Designing a minibinder against the methyltransferase RsmD

The target was 16S rRNA (guanine(966)-N(2))-methyltransferase RsmD from the Terrabacteria group.

Target sequence: MLAKGRVIAGKYRHRHLIALFDEKTRTTKDRVKEAIFSAVGDYINGKTVLDLFAGTGALGIEAISRGAAHGIFCENDSKTYDVLTGNLQMIEEPYNLYFEDYKSALAKIKPNSVSIVIIDPPYRYDIDEIINNVFKAKILTNSYTLVLETDKEYAGVINNAKIKKYKYGLTHVTIIRGEL

Starting binder sequence: MDKEFKEAYKKVKSFKESKDALKFIIELMDKTDAKDKELNKQINRLIELYLKEYLGIDAKFKD

Structure prediction before any mutation:
Amino acid sequence: MLAKGRVIAGKYRHRHLIALFDEKTRTTKDRVKEAIFSAVGDYINGKTVLDLFAGTGALGIEAISRGAAHGIFCENDSKTYDVLTGNLQMIEEPYNLYFEDYKSALAKIKPNSVSIVIIDPPYRYDIDEIINNVFKAKILTNSYTLVLETDKEYAGVINNAKIKKYKYGLTHVTIIRGEL
Amino acid sequence: MDKEFKEAYKKVKSFKESKDALKFIIELMDKTDAKDKELNKQINRLIELYLKEYLGIDAKFKD
């Protein structure tokens, strides 16, 4: 089933995207996007955002539209990656693309370079394992934000961080704001 | 299907790379009034065509 998406706010507001998933209504997806970026707030301005499980790029593109200066997108599926590259053609800001597994991509990202990591993985993934791999990769700036979109409540504890949790239907959003 | 849409349909098939066909469709969506039901249905047919021709995905909108 097909869906059309759009950029909600910022520089690319109202620009269109093609999405390949179809289980959520547009209203629910727009609410989740708004919740995420309202919680991130002005911190996003001038920052580098990593969309670690980018899909068609909806979240990473929204981040750039709202003021992120640089985007990094990882996607492992070839058909989804083709759509991602097409959606990114409207973006004037610099971005990097990784057509590979997220662990392999993490190994290639510059140390101390990423302030915001968006983690919207397939539900089969262990979110705690992903977060551990992000920290082990040493890619985060001292002040950082992790954005989790999951089907289960995040129950972990992270030193020197504040965690806020939100629920929209079956979708759990967790904002982790920390310092290394 | 009017002449202008038949030309868009042929254009979508003409690209060497899938990303360029998608760019063309996105540009059409950006020019289209969201309230124009007939034109949006036509664009949905172009998206379906793109997915089939370039990605081998046989999916349809519910319109």

All structures and binding effects here were computed, and experiments might show something different.

1. Asp30Glu, in the binder's second helix, left predicted binding essentially unchanged. Asp30 had formed a salt bridge with target Arg15 and hydrogen-bonded to the backbone and side chain of target His16. The longer glutamate kept the salt bridge and the packing against Arg15 but gave up the hydrogen bonds, which suggested that they were dispensable while the charge remained. The starting design stayed the baseline.

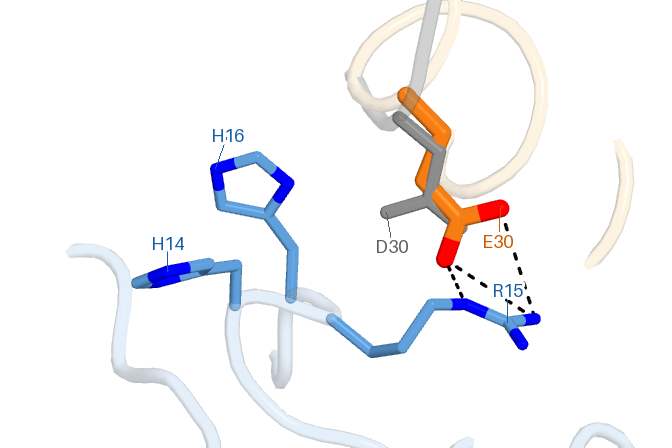
Asp30Glu beside target His14, Arg15 and His16, with the old side chain in gray, the new one in orange and target residues in blue. These views use one predicted model apiece and draw its polar contacts as dashes; the description keeps to bonds found in a majority of the models.

2. Ile26Leu, also in the second helix, improved predicted binding. Isoleucine had only grazed target His16, Ile18, Gly86 and Asn87, whereas leucine settled against the strand residues His16, Leu17 and Ile18. The two side chains are the same size, so moving the branch one carbon farther from the backbone probably gave a better fit to the strand. This variant became the baseline.

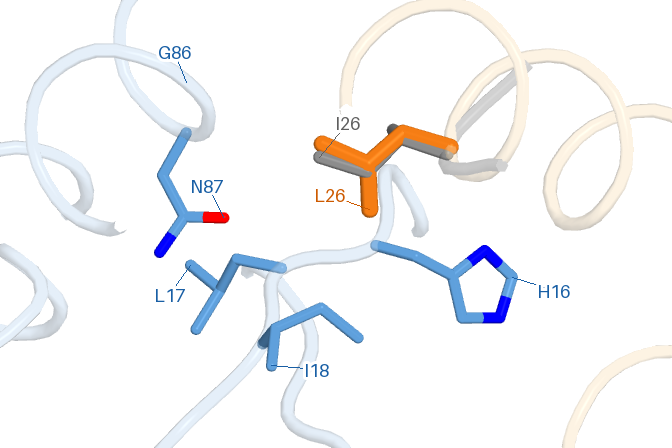
Ile26Leu with target His16, Leu17, Ile18, Gly86 and Asn87.

3. Tyr50Asn, in the binder's third helix, caused a large predicted loss and was discarded. Tyr50 had made only light contact with target Asp82 and Val83, and the variant could not be placed reliably on the target. Such slight contact did not explain the loss, although the aromatic ring may have supported the binder's own fold.

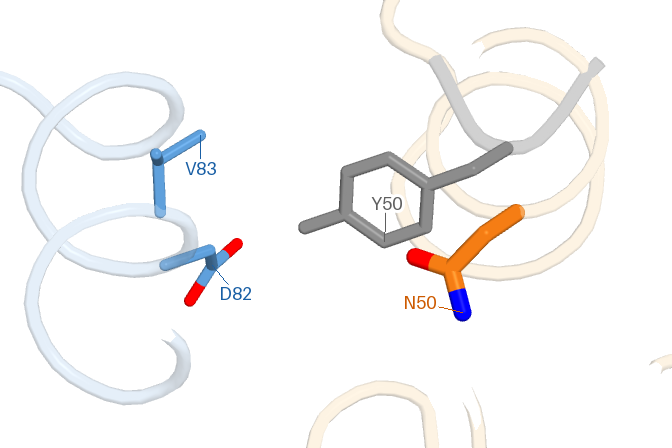
Tyr50Asn near target Asp82 and Val83.

4. With Lys62Glu, in the binder's C-terminal loop, predicted binding was about the same. Lysine had rested against target Met1, while glutamate found no lasting partner. Neither that contact nor the positive charge appeared to matter much, and the baseline was retained.

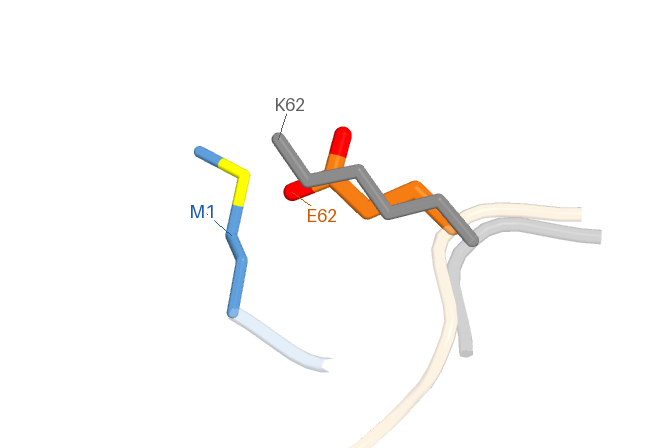
Lys62Glu near target Met1.

5. Glu48Ala, in the third helix, was predicted to destabilize the complex and was not kept. Glu48 had merely brushed target Leu2, yet with alanine the binder's position on the target became uncertain. The contacts offered no clear reason.

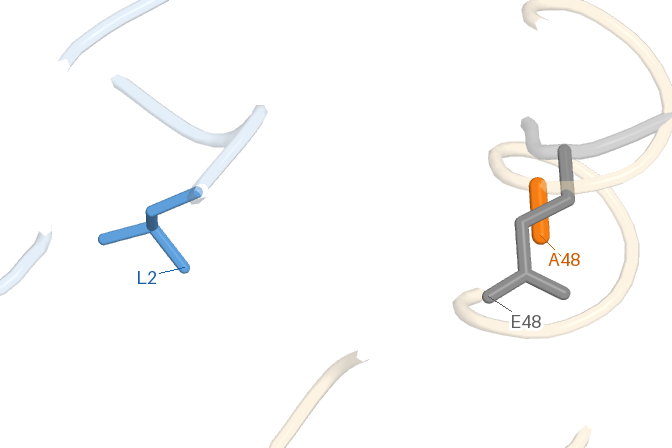
Glu48Ala beside target Leu2.

6. Asp2Ser/Ala34Glu, a pair of swaps in binder loops, was predicted to boost binding. Position 2 made no persistent target contact before or after. Ala34 had made none either, but Glu34 hydrogen-bonded to target His16 and formed a salt bridge with target Arg26. An acid reaching this basic patch was a plausible source of the gain, though neither swap was tested alone. Both entered the baseline.

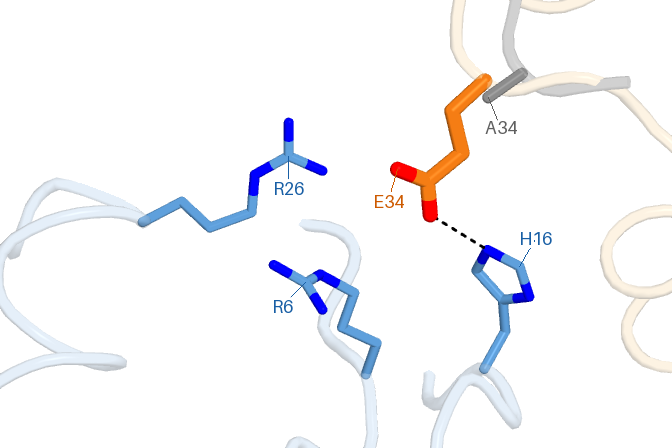
Ala34Glu with target Arg6, His16 and Arg26.

7. Asp30Val, in the second helix, sharply reduced predicted binding. Valine still lay against target Arg15, but its nonpolar side chain could form neither the salt bridge nor the hydrogen bonds to target His16. Nearby packing also suffered, as binder Leu26 lost contact with target His16 and binder Met29 with target Ile18. Packing alone seemed insufficient at this polar site, and Asp30 stayed.

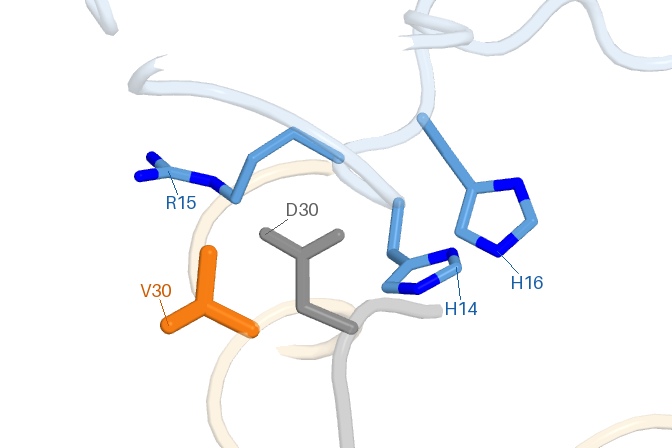
Asp30Val beside target His14, Arg15 and His16.

8. Leu55Trp, in the third helix, was predicted to diminish binding greatly. Leu55 had packed against target Asp82 and made a backbone hydrogen bond to target Lys79. Tryptophan lost that bond but touched target Ser78, Lys79 and Asp82. It also hydrogen-bonded to Asp82, as did binder Ser18 and Tyr50. The bulky ring may have shifted the binder's seating, so that added contacts did not amount to a better fit. The swap was dropped.

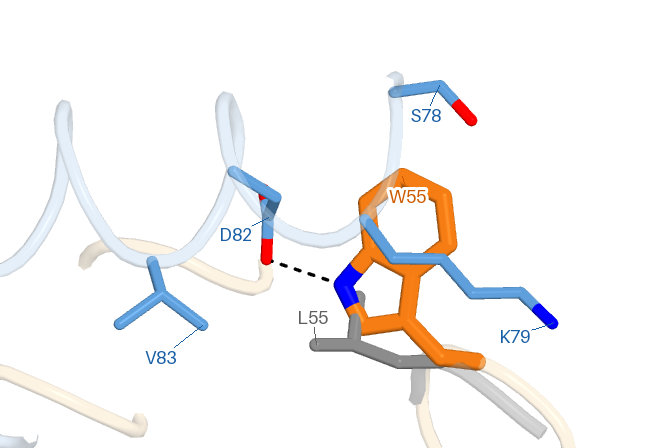
Leu55Trp with target Ser78, Lys79, Asp82 and Val83.

9. Leu55Tyr/Lys62Gly, in the third helix and terminal loop, produced a large predicted loss. In the baseline, Leu55 had engaged target Lys79 and Asp82, and Lys62 had touched target Met1, but the variant gave no dependable complex for comparison. Variants 4 and 8 made the aromatic ring at position 55 the likelier cause, although a contribution from the flexible glycine could not be excluded. Neither swap was kept.

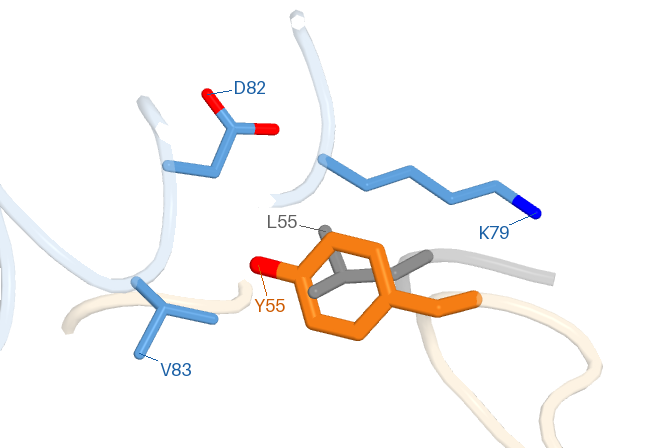
Leu55Tyr near target Lys79, Asp82 and Val83.

10. Asp30Gln, in the second helix, reduced predicted binding and was set aside. Glutamine packed against target Arg15 and His16 and preserved the hydrogen bond to the His16 backbone. However, the salt bridge and the bond to the His16 side chain disappeared, along with binder Leu26's contact with His16. Together with the glutamate and valine results, this suggested that position 30 needed a negative charge, with a neutral polar group only a partial substitute.

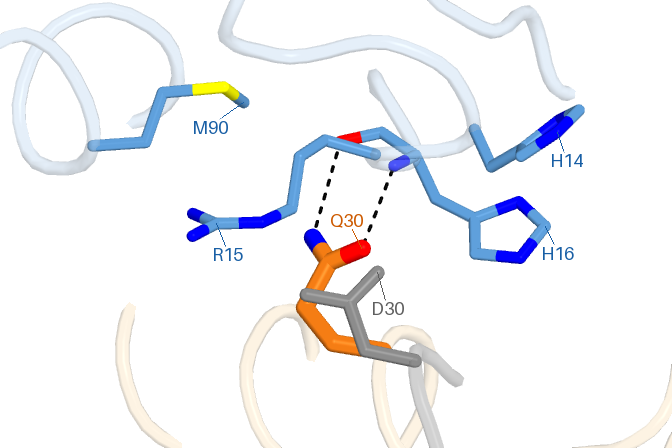
Asp30Gln with target His14, Arg15, His16 and Met90.

11. Leu26Ile/Leu39Ala, in the second and third helices, was predicted to diminish binding. Restoring isoleucine traded close packing on target His16, Leu17 and Ile18 for the earlier glancing contacts. Position 39 had no regular target partner with either residue. The result agreed with variant 2, though the alanine may also have affected the binder internally. The baseline stood.

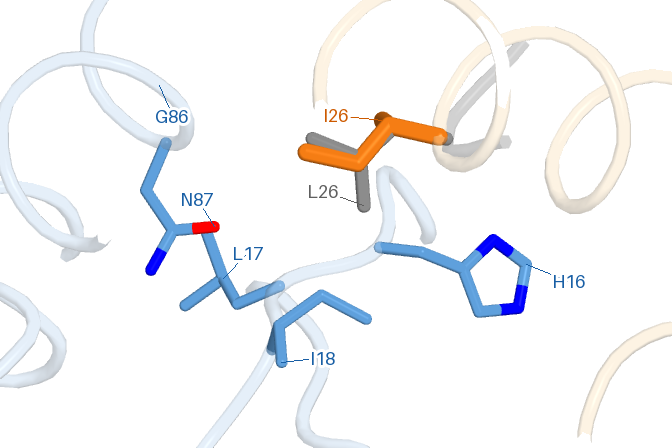
Leu26Ile with target His16, Leu17, Ile18, Gly86 and Asn87.

12. Ile47Leu, in the third helix, was predicted to stabilize the complex and joined the baseline. Both side chains lay against target Lys4 and Ile18. Elsewhere, binder Lys19 gained packing on target Thr85 and lost its backbone hydrogen bond to target Gln89, while binder Met29 and Ala59 parted from target Ile18 and Leu2, respectively. These mixed changes did not explain the gain; leucine's greater preference for helices may have helped.

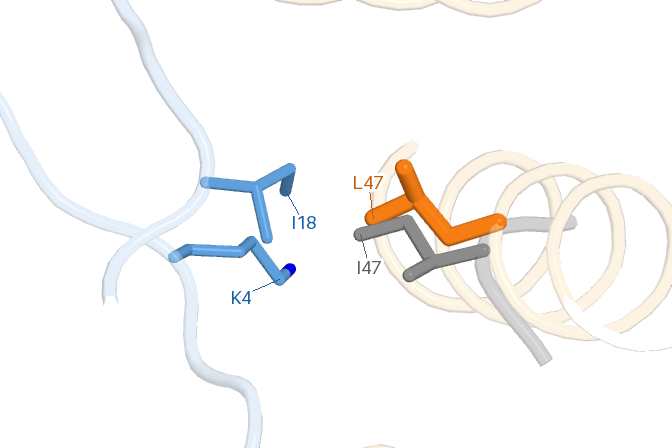
Ile47Leu beside target Lys4 and Ile18.

13. After Leu51Phe, in the third helix, predicted binding was effectively unchanged. Phenylalanine maintained leucine's contact with target Leu2 and also reached target Val83. The site apparently had room for a larger hydrophobic group without rewarding it, and Leu51 was retained.

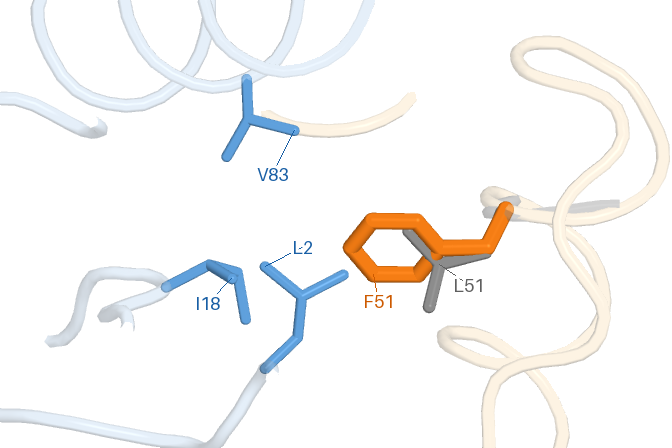
Leu51Phe with target Leu2, Ile18 and Val83.

14. Lys19Glu/Leu22Lys, both in the second helix, was predicted to destabilize the complex severely. Lys19 had lain along target Thr85 and Gln89, and Leu22 had covered target Ile18, Val83 and Gly86. No trustworthy binding arrangement emerged for the variant. Burying a charged lysine against that nonpolar patch would probably be costly, but its effect could not be separated from the charge reversal at position 19. Both swaps were rejected.

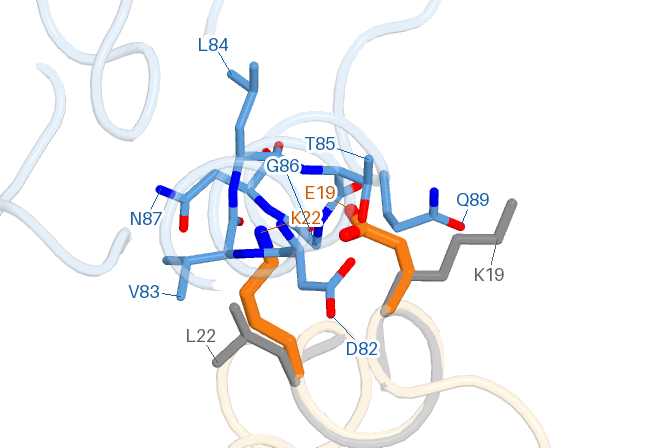
Lys19Glu/Leu22Lys superimposed on the baseline's pose, with target Asp82, Val83, Leu84, Thr85, Gly86, Asn87 and Gln89.

15. Leu51Asn, in the third helix, led to a large predicted loss and was not adopted. The polar asparagine scarcely reached target Leu2, against which leucine had packed, and binder Leu55 lost its packing on target Asp82. Since phenylalanine had been tolerated, hydrophobic bulk seemed more important here than exact shape.

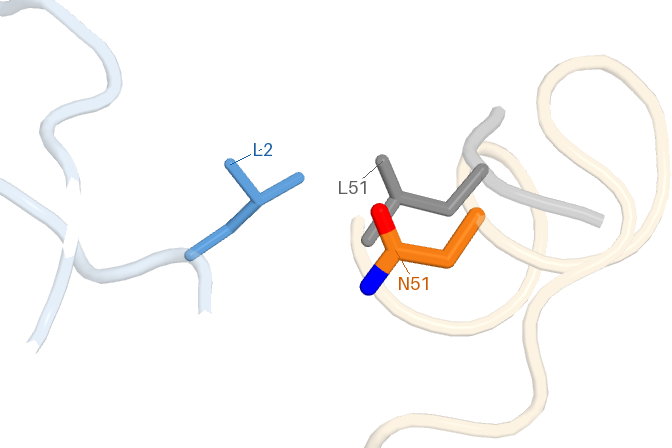
Leu51Asn beside target Leu2.

16. Leu26Met/Leu47Trp, in the second and third helices, strongly reduced predicted binding. Leu26 had contacted target His16, Leu17 and Ile18, and Leu47 target Lys4 and Ile18. The variant's placement was too uncertain to assign new contacts. Tryptophan may have crowded the space around Ile18, or methionine may have fitted the strand poorly, but neither was tested separately. The baseline was kept.

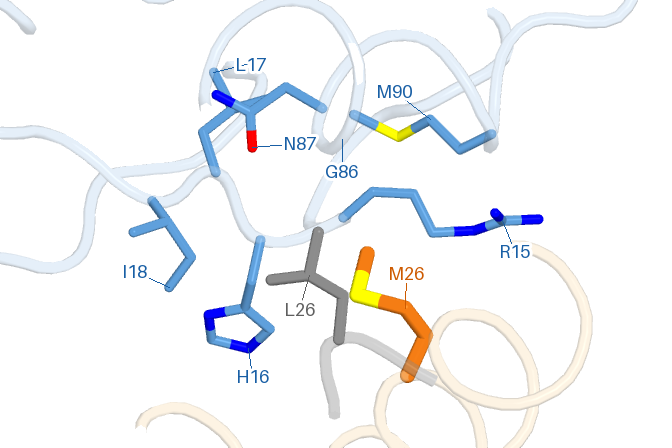
Leu26Met with target Arg15, His16, Leu17, Ile18, Gly86, Asn87 and Met90.

The best design was variant 12, which carried Asp2Ser/Ile26Leu/Ala34Glu/Ile47Leu. Its predicted binding was greatly improved over the start, and its interface was modelled with confidence.

Final binder sequence: MSKEFKEAYKKVKSFKESKDALKFILELMDKTDEKDKELNKQINRLLELYLKEYLGIDAKFKD

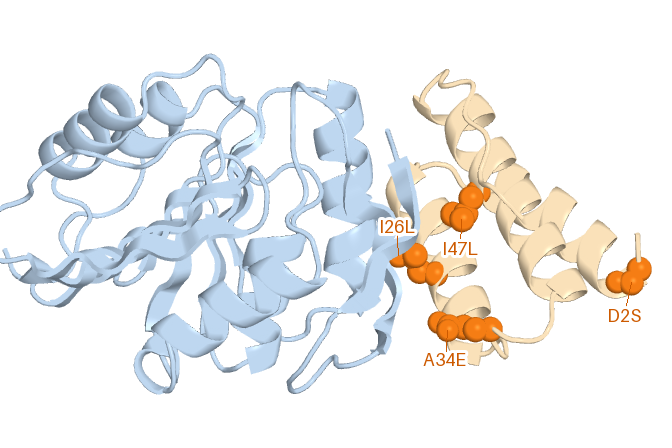
The whole final complex, with the target in pale blue, the binder in pale orange and side chains that differ from the start as orange spheres.

Overall, the predictions favored a hydrophobic center on the binder, with leucines at positions 22, 26 and 47 gathered around target Ile18. Leucine was preferred to isoleucine at 26 and 47, and either leucine or phenylalanine served at 51, against target Leu2. Beside this center they favored acids: aspartate or glutamate at 30 for target Arg15, and probably glutamate at 34, which bonded to target His16 and, in the final model, paired with target Arg6 instead of Arg26. Leucine was the preferred residue at 55, next to target Lys79 and Asp82. Binder Lys23, Met29, Asn44, Ile57 and Phe61 also lined the interface but were never varied.

The predictions argued against removing the charge at binder position 30, placing a small polar residue at 51 or a large aromatic one at 55, and trimming Glu48 or Tyr50, despite their slight target contact. Lys19Glu/Leu22Lys and Leu26Met/Leu47Trp were also disfavored, though the evidence applied only to each pair as a whole.